Mutating a nanobody against a Tissierella protein

The target is a 4Fe-4S Mo/W bis-MGD-type domain-containing protein from Tissierella, or possibly one domain of it. The binder is a 115-residue nanobody.

Target sequence: MQCQICPMKCELNIEENKEDNSYKVSGNRCPQGQKYALKEMTEPSRVVFSRVLLDSGPMSRLHVKTDDIVPSYLKDKFIEIIENTRVKAPVSKGAIIIEDIMNTGINVISTRKVNKI

Starting nanobody: QVQLQESGGGLVQPGGSLRLSCAASGSISSNARRGWYRQPPGKQREWVATISRIGIPHYADSVKGRFAISRDNAKNTVYLQMNDLKPEDTAVYYCNAYYFGITSWGQGTQVTVSS

A model of the two together, with the target as the first chain:
Amino acid sequence: MQCQICPMKCELNIEENKEDNSYKVSGNRCPQGQKYALKEMTEPSRVVFSRVLLDSGPMSRLHVKTDDIVPSYLKDKFIEIIENTRVKAPVSKGAIIIEDIMNTGINVISTRKVNKI
Amino acid sequence: QVQLQESGGGLVQPGGSLRLSCAASGSISSNARRGWYRQPPGKQREWVATISRIGIPHYADSVKGRFAISRDNAKNTVYLQMNDLKPEDTAVYYCNAYYFGITSWGQGTQVTVSS
Repeated sequence: MQCQICPMKCELNIEENKEDNSYKVSGNRCPQGQKYALKEMTEPSRVVFSRVLLDSGPMSRLHVKTDDIVPSYLKDKFIEIIENTRVKAPVSKGAIIIEDIMNTGINVISTRKVNKI
Repeated sequence: QVQLQESGGGLVQPGGSLRLSCAASGSISSNARRGWYRQPPGKQREWVATISRIGIPHYADSVKGRFAISRDNAKNTVYLQMNDLKPEDTAVYYCNAYYFGITSWGQGTQVTVSS
């Protein structure tokens, strides 16, 4: 498994201890590599759905999603960033709201079109 | 580190089609955003299209409706189907992989659209 946290791209080794259902991670050069591997083994990567703040629209928030699966250890930070992001209507369906969030190569896009009011 | 190799370029008449391929090897690129860029003669490299791991594409306005990006994660390959080609599409086409601030580029393949 390759660590995806930083430019080092450490090649991680994962060993399962079947007696206690634990995992041993090696090959990481920082503690975050171990955390990454353990999260990926216990929680799957998923598309993140959330809402941004919406100005000049028919409601105060706009539903958004990531355009790719997000490593599970980044989910809470992505949601924090998204919920504190503000956008003005009008917005097209699929419009990029946040480009390259946290330098991951993942965009946050609108799930719907909203008109200015 | 990701190594990228483009193929499928060539000479085509206006209105014709080409399909570019970009194979990746070396480190794992399956989590990378993949893209196509082009450098017209005497101009700066410009964005053409990107595609996420799960297949969500984005296109530059100049190619929307004419070009289609796709990926085959099992083969670690990204494609660009180019239809209704015009002389202004003439360029060296580069594929890339972008992941956590790191960009890897291929060497490029020439596409020439001329009578």

The site is mostly loops, including the target's acidic Asp67, Asp68 and Asp100, its hydrophobic Ile69 and Ile96, and the stretch from Asn103 to Asn107. Tyr73 and Leu74 lie in a helix and Ile109 in a strand.

All structures and binding outcomes here are computed, and none has been checked by experiment. Residues are numbered sequentially along each chain, without an antibody scheme. Each design is made from, and compared with, the best so far, called the parent.

What does Arg33→Ser do? This CDR1 arginine rests against the target's Gly105 and hydrogen-bonds to its Asn107.

Result: The design is predicted to bind far worse, and the parent stays. No reliable pose emerges, perhaps because serine is too short to reach either partner.

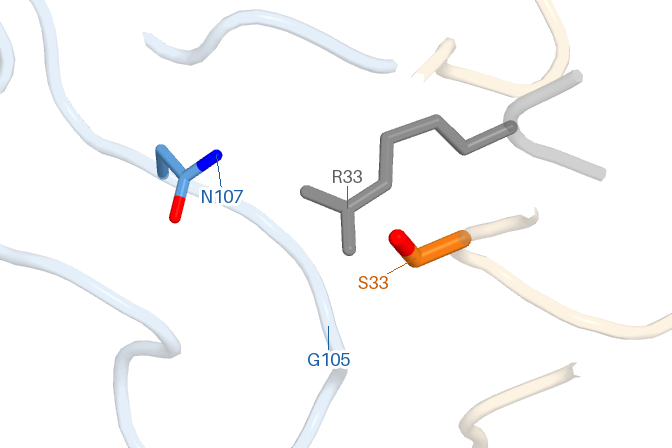
Arg33→Ser beside target Gly105 and Asn107, with the old side chain gray, the new one orange and target residues blue. Throughout, dashed lines are the polar contacts of just the one model drawn; a bond that most other predictions lack is treated as absent in the text.

How does Phe100→Tyr fare in CDR3? The phenylalanine contacts the target's Gln4, Leu74 and Thr104, while its backbone hydrogen-bonds to that of target Asn103.

Result: Predicted affinity is lower, so the mutation is dropped. Tyrosine keeps the backbone bond and Thr104, but the pose shifts and it loses Gln4 and Leu74. In this parent, the added hydroxyl may disturb how the ring sits.

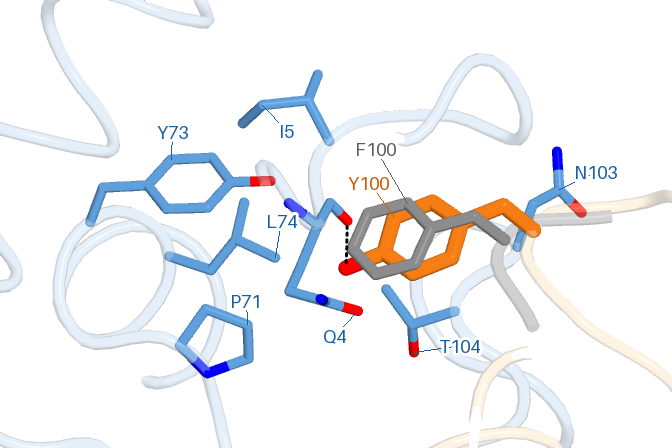
Phe100→Tyr with target Gln4, Leu74, Asn103 and Thr104.

What happens with Asn31→Thr and Ile56→Val together? Asn31, in CDR1, has no consistent target contact, and Ile56, in CDR2, leans on the target's Asp67.

Result: This design outperforms the parent in silico and replaces it, carrying both mutations forward. Thr31 likewise has no steady partner, Val56 still meets Asp67, and the binder's Arg53 gains a hydrogen bond to the backbone of target Ile69. CDR2 may settle better, though neither mutation can be credited alone.

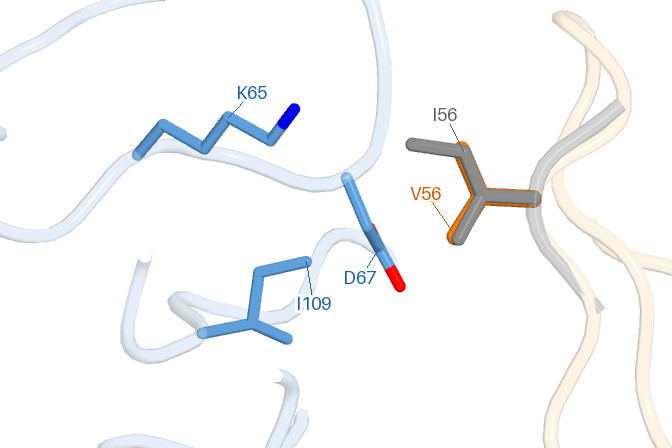
Ile56→Val near target Lys65, Asp67 and Ile109.

What about Gly101→Leu? This CDR3 glycine makes a backbone-to-backbone hydrogen bond with the target's Asn103.

Result: The design is predicted to bind worse and is set aside. Leucine preserves the bond and adds packing against Asn103, while the binder's Arg53 loses its bond to the Ile69 backbone. The loop may prefer glycine's flexibility to the extra contact.

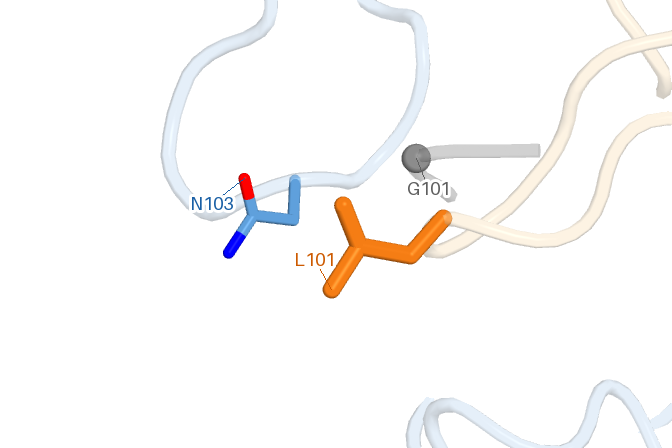
Gly101→Leu next to target Asn103.

What comes of Arg53→Ser with Thr103→Ser? Arg53, in CDR2, forms a salt bridge and a backbone hydrogen bond with the target's Asp68, and both packs against Ile69 and bonds to its backbone. The binder's Thr103, in CDR3, has no regular partner.

Result: Predicted affinity is higher, and this becomes the parent. Ser53 gives up the salt bridge and Ile69, but bonds to Asp68 through both backbone and side chain. Ser103 stays out of steady contact. A short hydroxyl may hold the carboxylate more economically than a long, flexible arginine, although the two mutations are not separated.

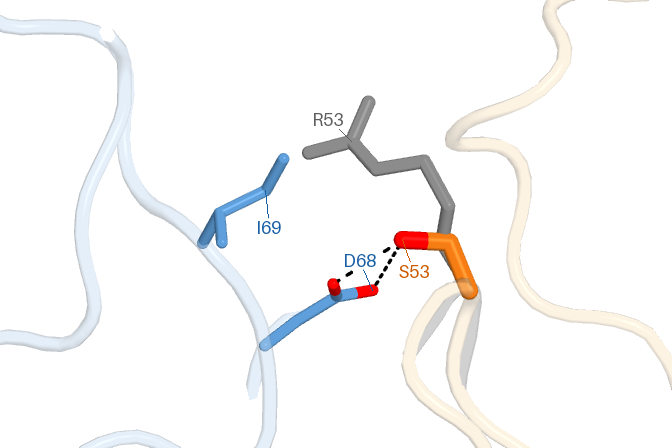
Arg53→Ser with target Asp68 and Ile69.

How do Ser52→Thr and Phe100→Leu combine? Ser52, in CDR2, hydrogen-bonds to the backbone of target Asp67 and nestles against Asp67 and Asp68. Phe100 now rests on the target's Leu74 and Thr104.

Result: The pair underperforms in silico by a wide margin and is discarded. Thr52 keeps serine's contacts, whereas Leu100 reaches only Thr104. Losing the hydrophobic contact with Leu74 is a plausible cause, but threonine's extra methyl could also contribute.

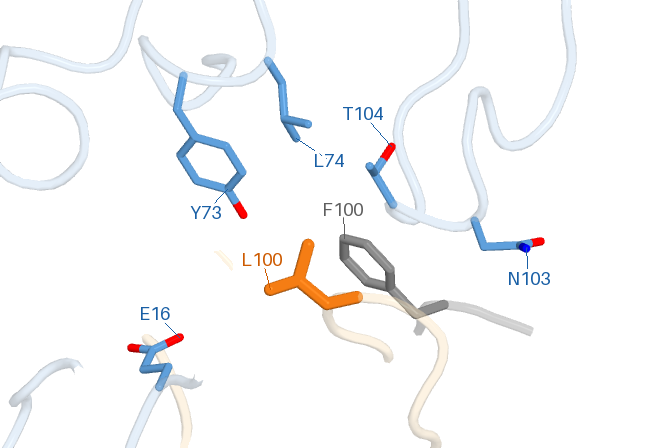
Phe100→Leu with target Tyr73, Leu74 and Thr104.

What does Ser52→Met do alone? The serine lies against the target's Asp67 and Asp68, bonding to the Asp67 backbone.

Result: Predicted affinity is lower, leaving the parent in place. Methionine touches both aspartates but has no hydroxyl for the bond. The binder's Ile54 gains a backbone hydrogen bond to Asp68, which apparently does not compensate.

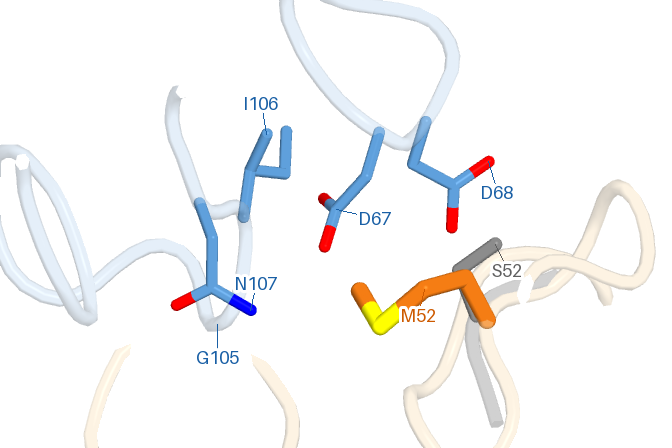
Ser52→Met near target Asp67, Asp68 and Asn107.

What follows from Tyr98→Gly? This CDR3 tyrosine hydrogen-bonds to the target's Asp100 and lies against Asp100 and Gly105.

Result: The design is predicted to bind much worse and is not kept. It has no dependable pose, probably because glycine removes both the packing ring and the bonding hydroxyl.

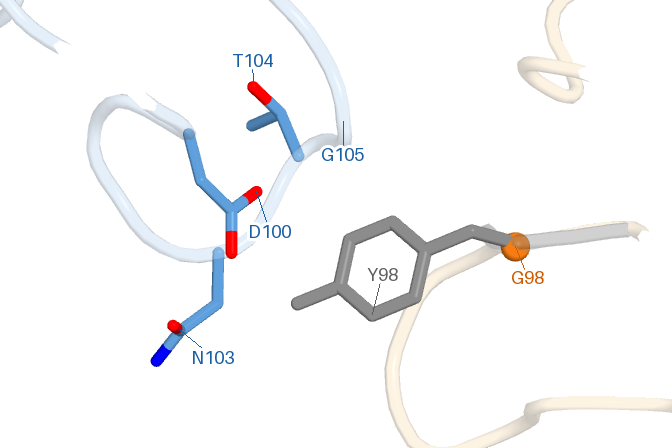
Tyr98→Gly laid onto the parent's pose, with target Asp100 and Gly105.

How about Tyr98→Asp with Phe100→Val? Tyr98 engages the target's Asp100 and Gly105, and Phe100 its Leu74 and Thr104.

Result: Predicted affinity falls sharply and the pose is uncertain, so neither is kept. Aspartate would bring a negative charge toward target Asp100, and valine offers much less surface than phenylalanine. Either could be responsible.

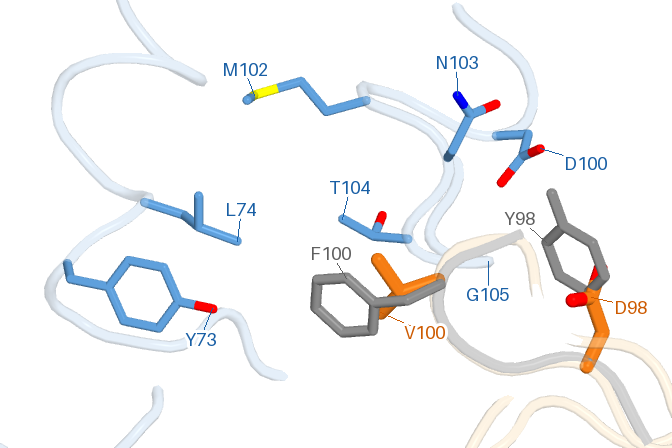
Tyr98→Asp and Phe100→Val laid onto the parent's pose, with target Leu74, Asp100, Thr104 and Gly105.

What is the effect of Ser52→Leu and Phe100→His? Ser52 bonds to the backbone of target Asp67 and touches Asp68, while Phe100 covers the target's Leu74 and Thr104.

Result: The design heavily underperforms in silico, lacks a convincing pose and is dropped. Leucine cannot supply serine's hydrogen bond, and histidine is a more polar neighbor for Leu74, so both may contribute.

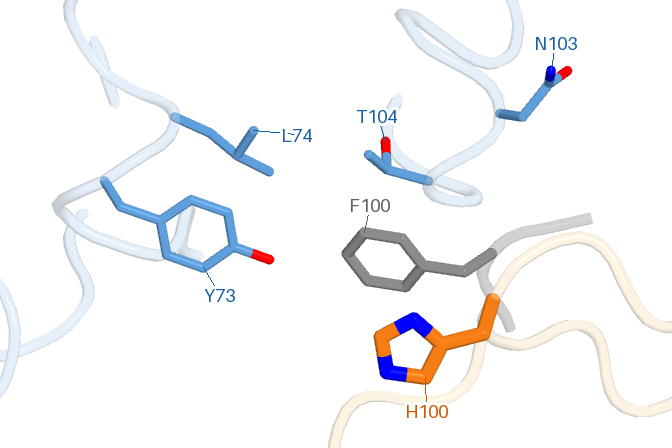
Phe100→His laid onto the parent's pose, with target Leu74 and Thr104.

What does Tyr98→Gln do? The tyrosine bonds to the target's Asp100 and packs against both that residue and Gly105.

Result: Predicted affinity is far lower, with no trustworthy pose, and the parent stands. Glutamine can donate hydrogen bonds, so this suggests that the position also needs tyrosine's reach or flat, rigid ring.

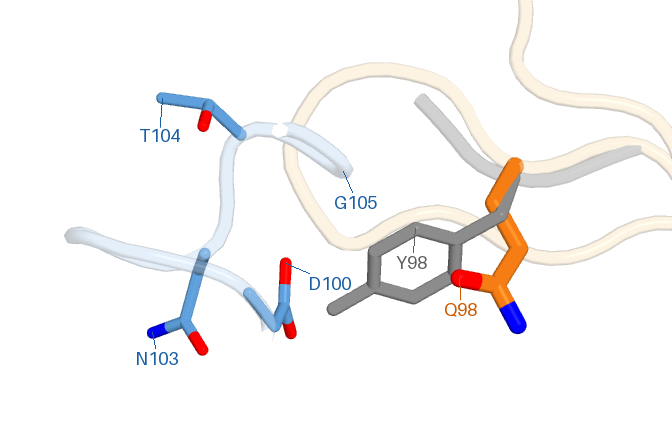
Tyr98→Gln laid onto the parent's pose, with target Asp100 and Gly105.

How do Ser53→Thr and Tyr98→Lys fare together? Ser53 holds the target's Asp68 through backbone and side chain, and Tyr98 contacts its Asp100 and Gly105.

Result: The design is predicted to bind far worse and is rejected, with no pose clear enough to read. Lysine could in principle pair with Asp100, but losing the ring is a likely cost. Threonine's own effect remains unknown.

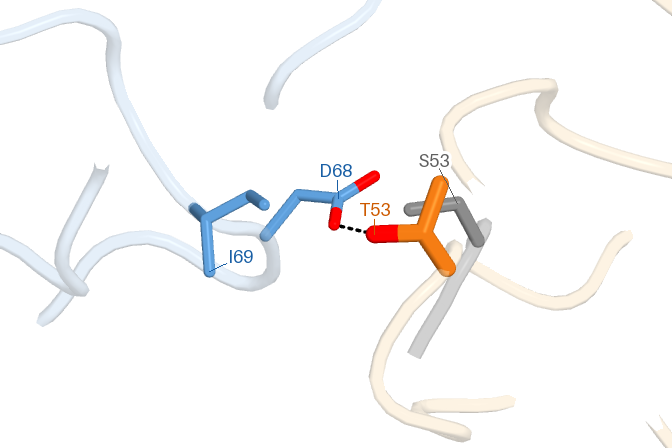
Ser53→Thr beside target Asp68 and Ile69.

What happens with His58→Tyr and Phe100→Met? His58, in CDR2, hydrogen-bonds to the target's Asp67 and sits against Ile96. Phe100 meets the target's Leu74 and Thr104.

Result: The parent stays, as this design greatly underperforms in silico and finds no reliable pose. Tyrosine may be too long to bond to Asp67 as histidine does, and methionine lacks a flat ring, but the two effects cannot be told apart.

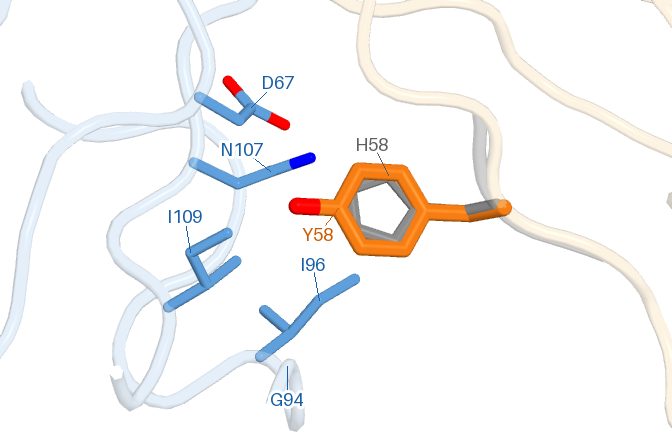
His58→Tyr laid onto the parent's pose, with target Asp67, Ile96 and Ile109.

What about Ser53→Glu with Gly101→Ala? Ser53 hydrogen-bonds to the target's Asp68, and Gly101 to the backbone of its Asn103.

Result: Predicted affinity is much lower, and both are discarded. The nanobody takes a different pose, in which Glu53 only grazes target Ile69 and Pro71, and Ala101 packs against target Tyr73 and bonds to it through its backbone. Repulsion between glutamate and Asp68 could drive the move, as could the loss of glycine's flexibility.

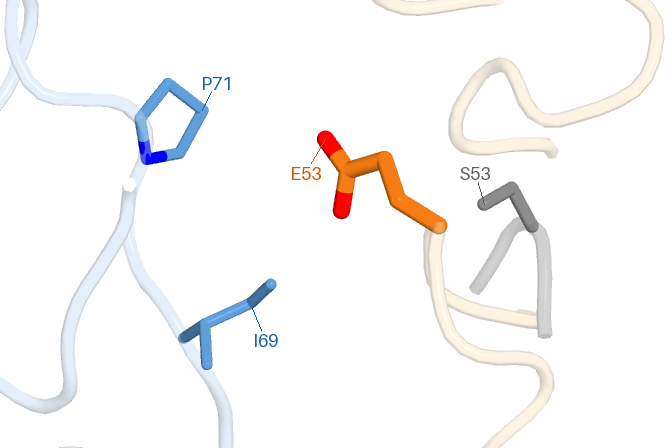
Ser53→Glu with target Ile69 and Pro71, the parent laid onto the new pose.

What do Ser29→Ala and Thr31→Arg do in CDR1? Ser29 has no lasting target contact, and Thr31 just brushes the target's Asp68 and Ile69.

Result: The design is predicted to bind far worse and is not adopted. Ala29 stays free, Arg31 packs against Ile69, and the pose shifts. The binder's Arg33 gains a salt bridge to target Asp68 and a bond to the Thr104 backbone, and its Ile54 meets target Val47. However, Ser52 loses its packing on target Asp67, and Tyr98 lets go of target Asp100. The new contacts seem a poor trade for these.

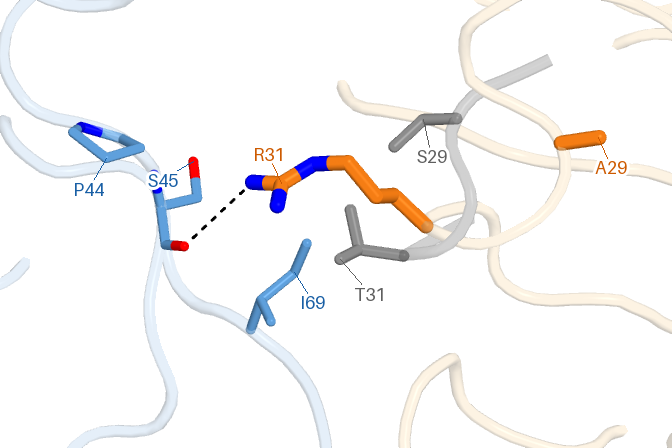
Ser29→Ala and Thr31→Arg with target Pro44, Ser45 and Ile69, the parent laid onto the new pose.

How do Ile54→Asn and His58→Arg combine in CDR2? Ile54 lies over the target's Asp67 and Asp68, while His58 bonds to Asp67 and touches target Ile96.

Result: The pair underperforms badly in silico, gives no dependable pose and is dropped. Asparagine offers less nonpolar surface, and arginine, despite a charge that complements Asp67, may not fit where histidine does. Neither is tested alone.

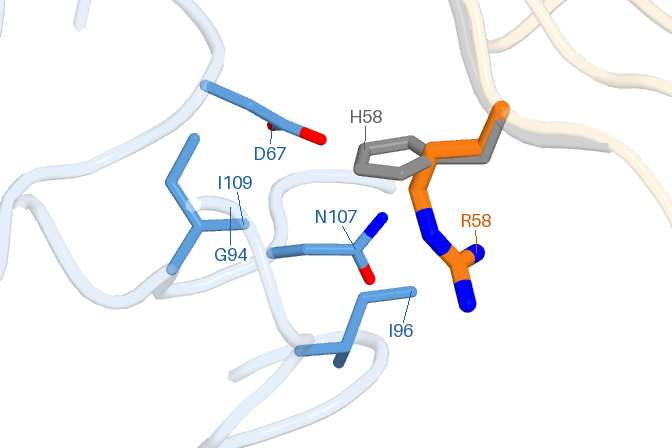
His58→Arg laid onto the parent's pose, with target Asp67, Ile96 and Asn107.

What does Pro57→Ala do? This CDR2 proline has no consistent contact with the target.

Result: Predicted affinity is higher, making this the parent. Ala57 has no steady partner either, so contacts do not explain the gain. Freeing the backbone from proline's ring might help the neighboring Val56 and His58 sit against target Asp67.

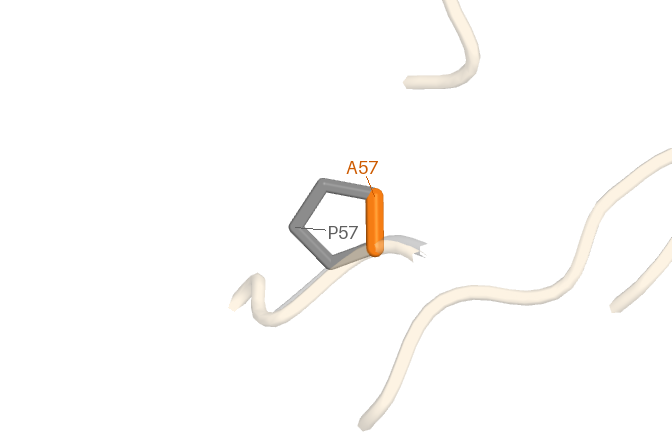
Pro57→Ala, with no target residue near enough to draw.

What comes of Ser52→His with Tyr98→His? Ser52 bonds to the backbone of target Asp67 and touches Asp68, and Tyr98 engages the target's Asp100 and Gly105.

Result: The design is predicted to bind much worse, has no clear pose and is set aside. Histidine may crowd position 52, fall short of Asp100 from position 98, or both.

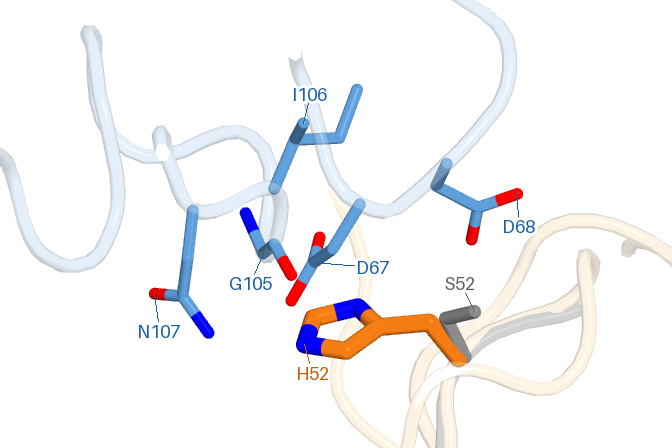
Ser52→His laid onto the parent's pose, with target Asp67, Asp68 and Asn107.

How does Phe100→Tyr fare on the current parent? Here the phenylalanine rests against the target's Leu74 and Thr104.

Result: Predicted affinity is about the same, and the parent is retained. Tyrosine keeps both contacts this time. Its earlier cost came with a shifted pose and the loss of Leu74, so tolerance for the hydroxyl seems to depend on the rest of the binder.

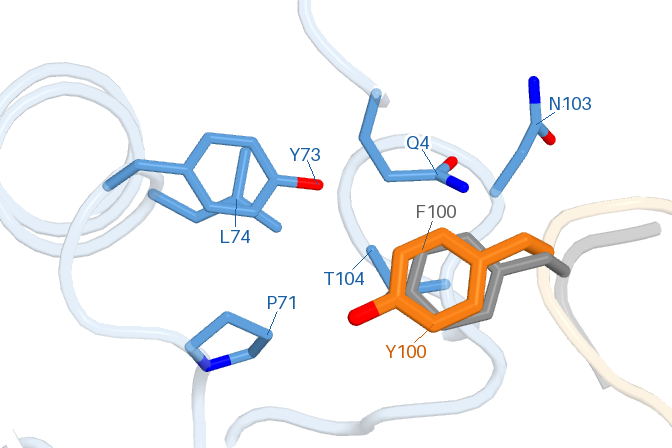
Phe100→Tyr with target Pro71, Tyr73, Leu74 and Thr104.

The best design overall carries Asn31→Thr, Arg53→Ser, Ile56→Val, Pro57→Ala and Thr103→Ser. It is predicted to bind far better than the starting nanobody, and its interface is modelled with confidence.

Final sequence: QVQLQESGGGLVQPGGSLRLSCAASGSISSTARRGWYRQPPGKQREWVATISSIGVAHYADSVKGRFAISRDNAKNTVYLQMNDLKPEDTAVYYCNAYYFGISSWGQGTQVTVSS

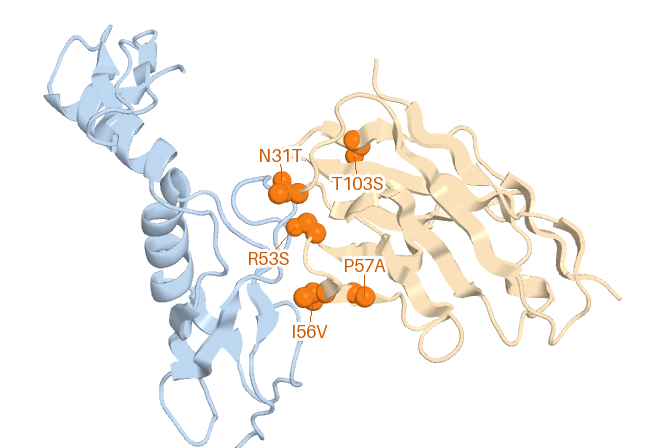
The whole final complex, with the target pale blue, the binder pale orange and side chains that differ from the start as orange spheres.

So what does this target want from a binder? Around its Asp67 and Asp68, the predictions favor compact hydrogen-bonding side chains in CDR2: Ser52 for the Asp67 backbone, Ser53 for Asp68, and His58 for Asp67 and the adjacent Ile96. The binder's Ile54 and Val56 add nonpolar packing, and alanine is preferred to proline at 57. Support for positions 53, 54, 56 and 58 comes only from paired mutations.

Across the rest of the site, the predictions favor Arg33 against target Gly105, and Tyr98 packing there while bonding to target Asp100. They also favor phenylalanine at binder position 100 over target Leu74 and Thr104, with tyrosine comparable in the final background, and Gly101 bonding to the backbone of target Asn103.

They disfavor replacing Tyr98, shortening Arg33 to serine, and adding bulk at 52 or 101. Designs that put acidic residues opposite the target's aspartates also do poorly in silico, though each carries a second mutation. Adding positive charge is no sure gain, and new contacts appear to be worth little when they displace those that hold the pose.